The target is the bacterial small ribosomal subunit protein uS17, and the binder is a 118-residue nanobody.

Target sequence: MAQKPITISSITKEGTVVSTKMDKTIIVQIDRKLQHPIYRKTMKHSKRFKAHDEKNRCKLGDFVEISQCRPISKEKSWIVTQVIAAKKTI

Starting binder sequence: QVQLVETGGGLVQPGGSLKLSCAASGSIFSIATMGWYRQAPGKQRELVATMNTRGRTASEDSVKGRFTISRDNAKNTVYLQMNSLKPEDTAVYYCNANRYYPDYGEYWGQGTQVTVSS

Co-folded model of the target and the binder:
Amino acid sequence: MAQKPITISSITKEGTVVSTKMDKTIIVQIDRKLQHPIYRKTMKHSKRFKAHDEKNRCKLGDFVEISQCRPISKEKSWIVTQVIAAKKTI
Amino acid sequence: QVQLVETGGGLVQPGGSLKLSCAASGSIFSIATMGWYRQAPGKQRELVATMNTRGRTASEDSVKGRFTISRDNAKNTVYLQMNSLKPEDTAVYYCNANRYYPDYGEYWGQGTQVTVSS
């Protein structure tokens, strides 16, 4: 029986898959580089999000897009909507 | 159904340029990451460059600065501009469309041969 698609919003983030050890759930790390307004020094700012991966397709190191959806669980309100690039393991 | 049609392959001398085109049928273009992969004889297929629906690109390090992926939304076509070609770029180049939402779908073209040789 086919599942109905989870409704997504236009709010998206892009990041790297850093964990695939949970069933149908990945952890995506979103890195941002912020420039200090006075010193013009670039600083790395990272945050991790749980995202739904219904088919367990994502692999460690994949660069993906996640889209906001209503909570699938208490801590999971994102779903993988695109795999932009598969990245080789080290 | 979804069809991907590549054109633009051929024989070129080292240092030369080619532009590949991939025309996509149906509505896949607006919802899939479009991309180019290549496979040399005896090797596994490898990613060359991709572009998602929002214009975000990724590419293999060995082609950065030489290959540029672009799109024409009016023609449902993605392009790969290949400059400064080297013999190691010789391969069959495949167009790919990868849809992850609302459900998984992956589609490949039949490939176009690129040969870089003196």

The site centers on the target's V80–A85 strand and the lysine-bearing tail after it, flanked by P5–I8, E14, R57, F63 and E65. Residues are numbered sequentially along each chain, not by an antibody scheme. All structures and outcomes here are model predictions, not experimental results. Each mutant carries replacements in the template, the best binder so far, which is initially the starting design.

## Mutant 1

Checked in silico, T33R with P102A looks like a large downgrade in binding. In the template, CDR1 T33 hydrogen-bonds to target Q82 and rests on I84, while CDR3 P102 touches target P5. The mutant has no reliable pose. Arginine may crowd the strand, though alanine could also contribute.

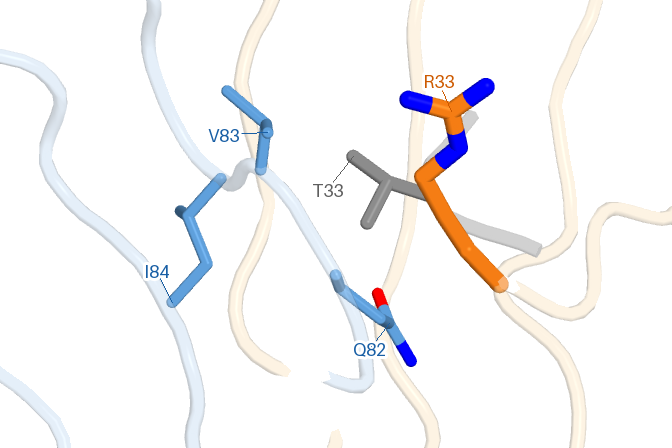
T33R near target Q82, V83 and I84, with the old side chain gray, the new one orange and target residues blue. Throughout, dashed lines are the polar contacts of just the one model drawn; the text goes by what most predictions agree on, which may be fewer bonds.

## Mutant 2

The binder with Y101R and Y104R is predicted to be much weaker than the template. Y101 lies against target P5, I8 and T81 and hydrogen-bonds to the I6 backbone; Y104 leans on target R57. No dependable complex emerges, perhaps because positive charges suit neither a largely nonpolar patch nor a neighboring arginine.

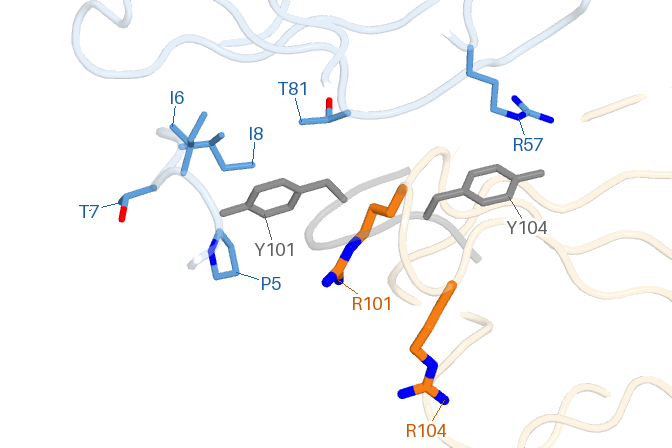
Y101R and Y104R overlaid on the template's pose, near target P5–I8, R57 and T81.

## Mutant 3

Computed against the template, R54S with A58I is about flat for binding. Serine gives up the CDR2 salt bridge to target E65, while isoleucine reaches target F63 and I84, where alanine only grazed I84 and A85. Binder N52 and T53 also lose contacts with target Q82. Gains and losses may cancel, and the template stays.

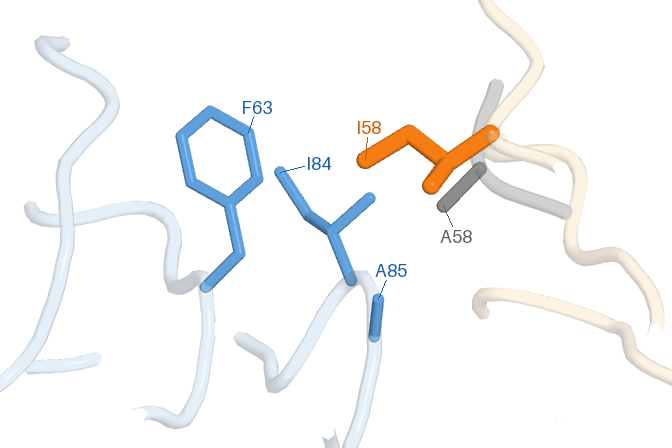
A58I beside target F63, I84 and A85.

## Mutant 4

Under N98D and Y101L, predicted binding is better. N98 had no stable partner, whereas aspartate forms salt bridges with target R57 and K88. Leucine keeps the contact with target T81 but loses P5, I6 and I8. The new charge pairing plausibly outweighs that loss, although neither replacement is tested alone. Both enter the template.

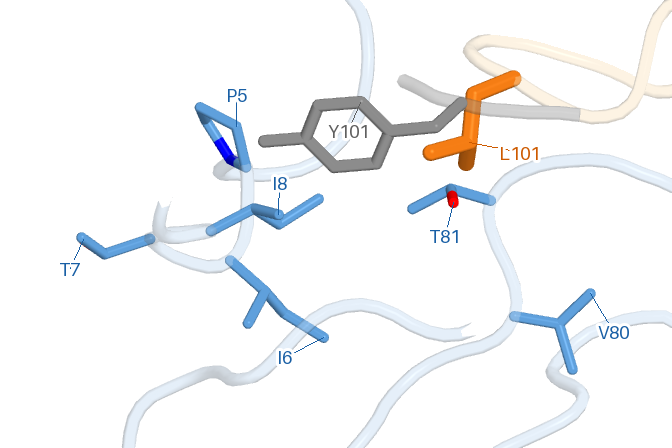
Y101L near target P5–I8, V80 and T81.

## Mutant 5

Modelled in silico, T53G with Y100R looks like a major downgrade. Binder T53 hydrogen-bonds to target Q82 through both side chain and backbone. Y100 hydrogen-bonds to target D53 and the E54 backbone and lies against R57, V80 and T81. Both anchors change at once, and the mutant cannot be placed with confidence, so the cause is unresolved.

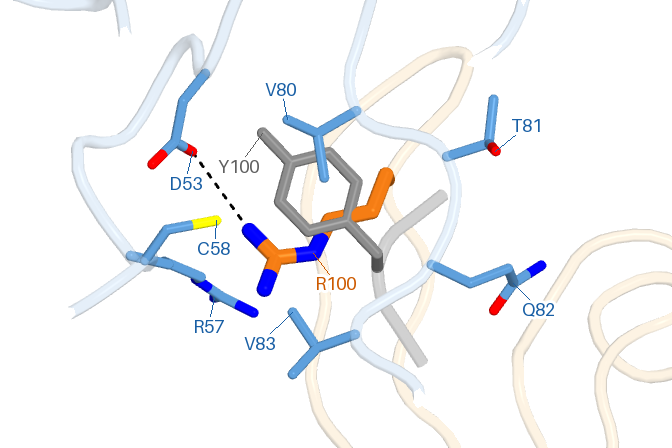
Y100R among target D53, R57, C58 and V80–V83.

## Mutant 6

The binder with T53S and R54N is a far weaker predicted hit, with no settled pose. Serine keeps the hydroxyl facing target Q82 but lacks threonine's methyl group, and asparagine cannot form a salt bridge with target E65. Since mutant 3 tolerates losing that bridge, the bridge alone may not explain the drop.

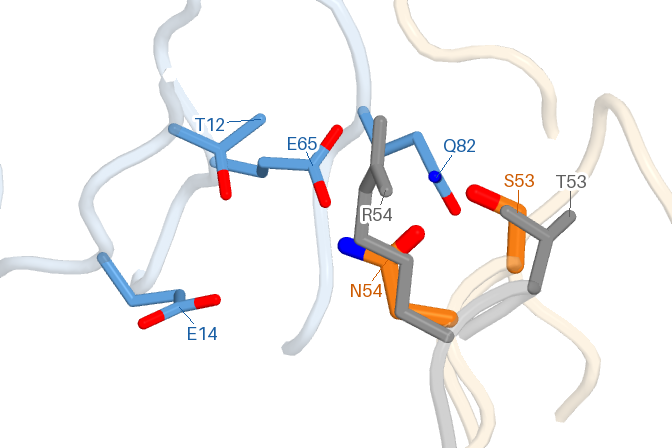
T53S and R54N overlaid on the template's pose, near target T12, E14, E65 and Q82.

## Mutant 7

The computed outcome of Y100E with L101Y is strongly negative for binding, and the pose is uncertain. Position 101 regains its original tyrosine, so suspicion falls on glutamate. It removes the ring lying against target V80 and T81 and may bring negative charge near target D53.

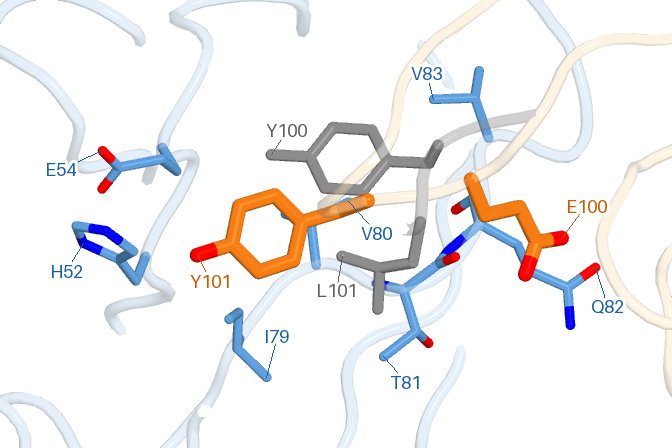
Y100E and L101Y overlaid on the template's pose, near target H52, E54 and I79–V83.

## Mutant 8

Under T33L and D103Q, predicted binding is much worse, with no trustworthy complex. Leucine cannot reproduce the hydrogen bonds from T33 to target Q82 and the V83 backbone. D103 only brushes target K55, making position 33 the likelier cause, though losing a negative charge could matter.

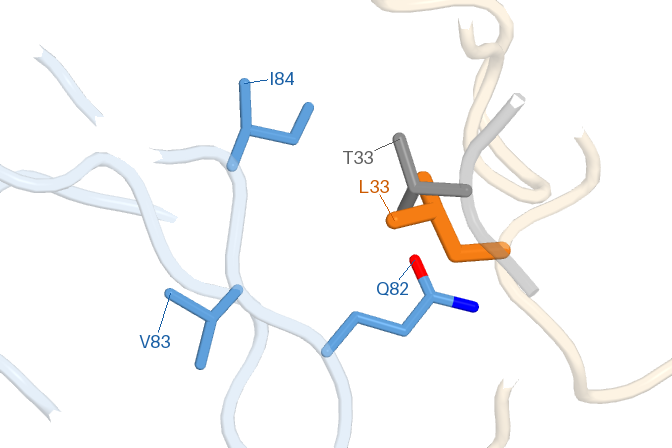
T33L beside target Q82, V83 and I84.

## Mutant 9

Checked in silico, T50I with D98E looks like a steep loss in binding. Isoleucine lacks the hydroxyl that ties T50 to the backbone of target I84. Glutamate keeps its charge but lengthens the side chain paired with target R57 and K88. Either could explain the lack of a reliable pose.

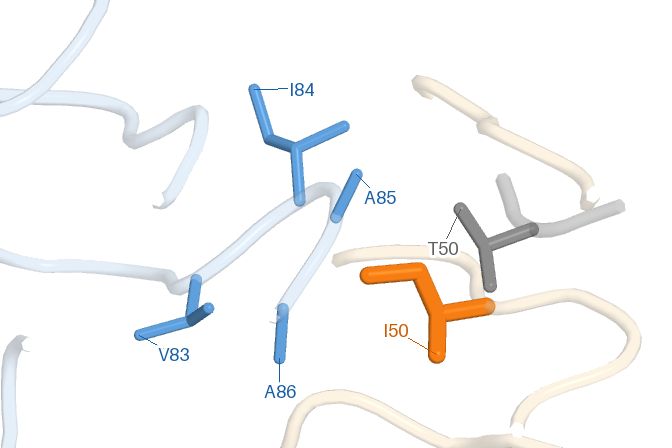
T50I beside target V83–A86.

## Mutant 10

The binder with Y100R and L101Y is predicted to be far stronger than the template. Arginine leaves the tyrosine's contacts with target D53, E54, R57 and V80 and lies along T81, Q82 and V83, despite the like charge of nearby target K88. Y101 recovers target P5, I8 and the I6 backbone hydrogen bond, and binder P102 again meets P5.

This mutant differs from mutant 7 only at position 100, so arginine is clearly favored over glutamate here. Its failure in mutant 5 may reflect T53G or the missing Y101. Both replacements are carried forward.

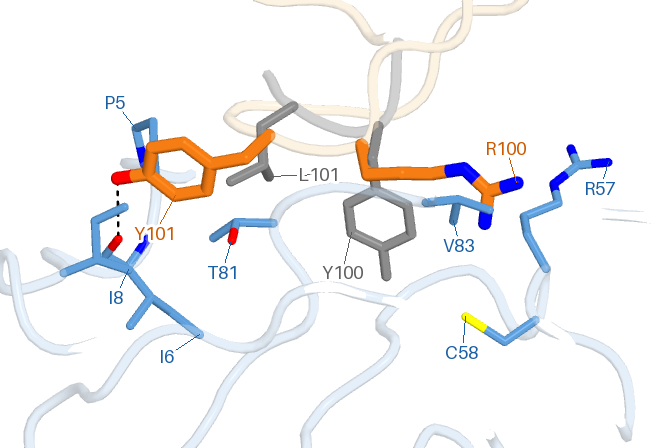
Y100R and L101Y near target P5, I6, I8, R57, C58, T81 and V83.

## Mutant 11

Computed against the new template, T50M with R54L is sharply negative for binding. These nonpolar side chains can supply neither the hydrogen bond to the target I84 backbone nor the salt bridge to target E65, which may be why no convincing pose appears.

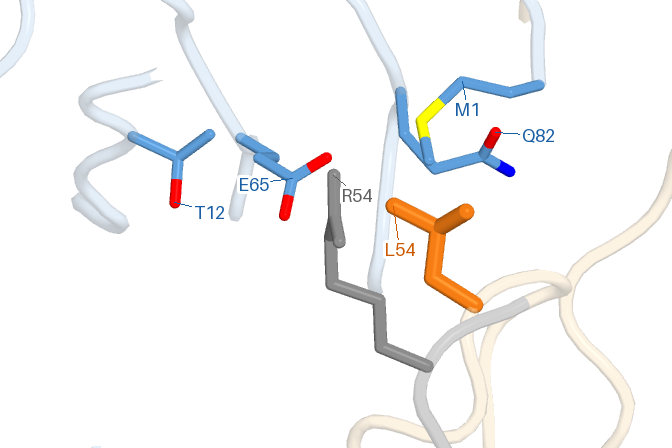
R54L near target M1, T12, E65 and Q82.

## Mutant 12

Under R54A and A58M, modelled binding is far worse. Methionine reaches target F63, I84 and A85, but alanine abandons E65, and binder N52 and R56 slip off target I84. The new packing apparently does not compensate. The contacts do not fully explain why the similar mutant 3 breaks even on its earlier template.

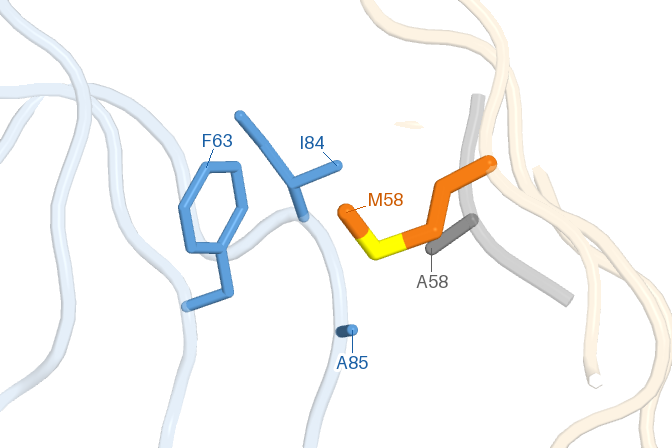
A58M beside target F63, I84 and A85.

## Mutant 13

Assessed in silico, Y101S with Y104F looks like a large downgrade, without a dependable pose. Serine is probably too small to span target P5, I8 and T81. Phenylalanine keeps the ring beside target R57 and seems the milder replacement, but its effect is not isolated.

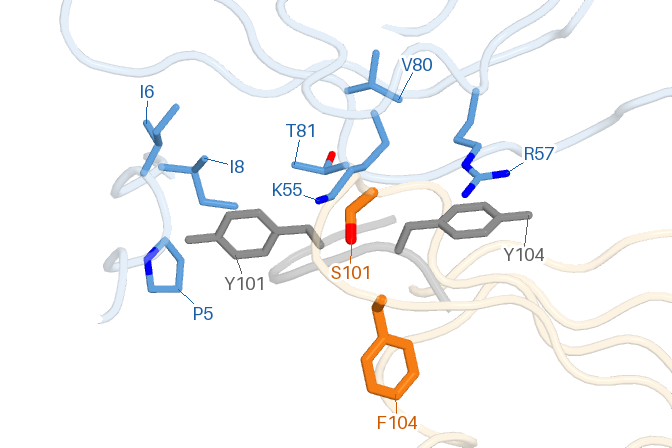
Y101S and Y104F overlaid on the template's pose, near target P5, I6, I8, K55, R57, V80 and T81.

## Mutant 14

The binder with T50L and N96W is a much weaker predicted hit. Leucine trades the hydrogen bond to the target I84 backbone for nonpolar contact with I84 and A85. Tryptophan loses the contact N96 made with target K88. Framework Y37 and L47 shift from target A86 and A85 toward I90 and K88, suggesting a less favorable seating of the tail.

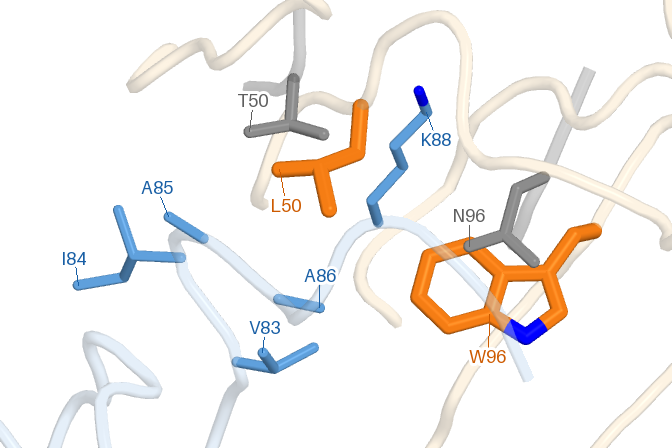
T50L and N96W near target V83–A86 and K88.

## Mutant 15

The computed outcome of T50I with Y104H is strongly negative for binding, and no firm pose results. Position 50 again loses its hydrogen bond to the target I84 backbone, while histidine offers target R57 a smaller ring. Either may contribute.

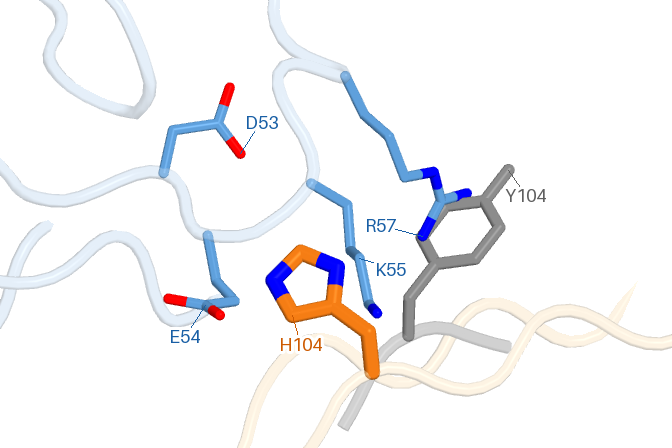
Y104H near target D53–K55 and R57.

## Mutant 16

Under R54L and Y104H, predicted binding is far worse, and the complex cannot be placed reliably. The salt bridge to target E65 is removed and the ring against target R57 shrinks. Each replacement also appears in another poor mutant, but never alone.

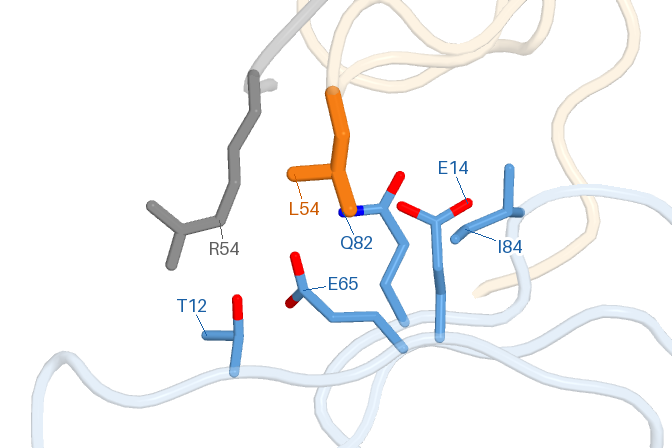
R54L near target T12, E14, E65, Q82 and I84.

## Overall best design

Mutant 10 is the best design and is predicted to bind far better than the start. Its net replacements are N98D and Y100R, and its modelled interface is confident.

Final binder sequence: QVQLVETGGGLVQPGGSLKLSCAASGSIFSIATMGWYRQAPGKQRELVATMNTRGRTASEDSVKGRFTISRDNAKNTVYLQMNSLKPEDTAVYYCNADRRYPDYGEYWGQGTQVTVSS

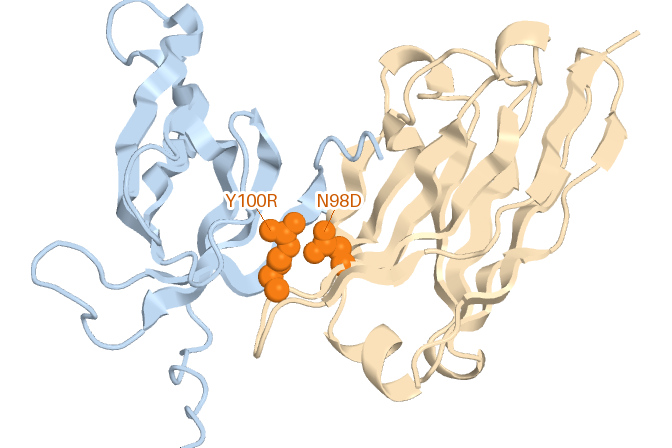
The final complex, with the target pale blue, the binder pale orange and side chains that differ from the start as orange spheres.

## What the predictions favor

Along the target's Q82–I84 stretch, the predictions favor small hydrogen-bonding side chains, namely binder T33, T50 and T53. Binder R54 and R56 supply positive charges for target E65 and E14, although one mutant tolerates serine at 54.

In CDR3, the preferred combination is aspartate at 98 for target K88, arginine at 100 along target T81–V83, and tyrosines at 101 and 104 for the target's P5–I8 patch and R57. Binder Y37, N96, E106 and W108 also gather around target K88.

Combinations to avoid include bulky or nonpolar residues at 33 or 50, smaller ones at 53, leucine at 54, glutamate at 100, and changes to Y104. Extra bulk at 58 adds contacts without a net predicted gain in the pairs tried. Because every mutant carries paired replacements, most of these single-position preferences remain inferences.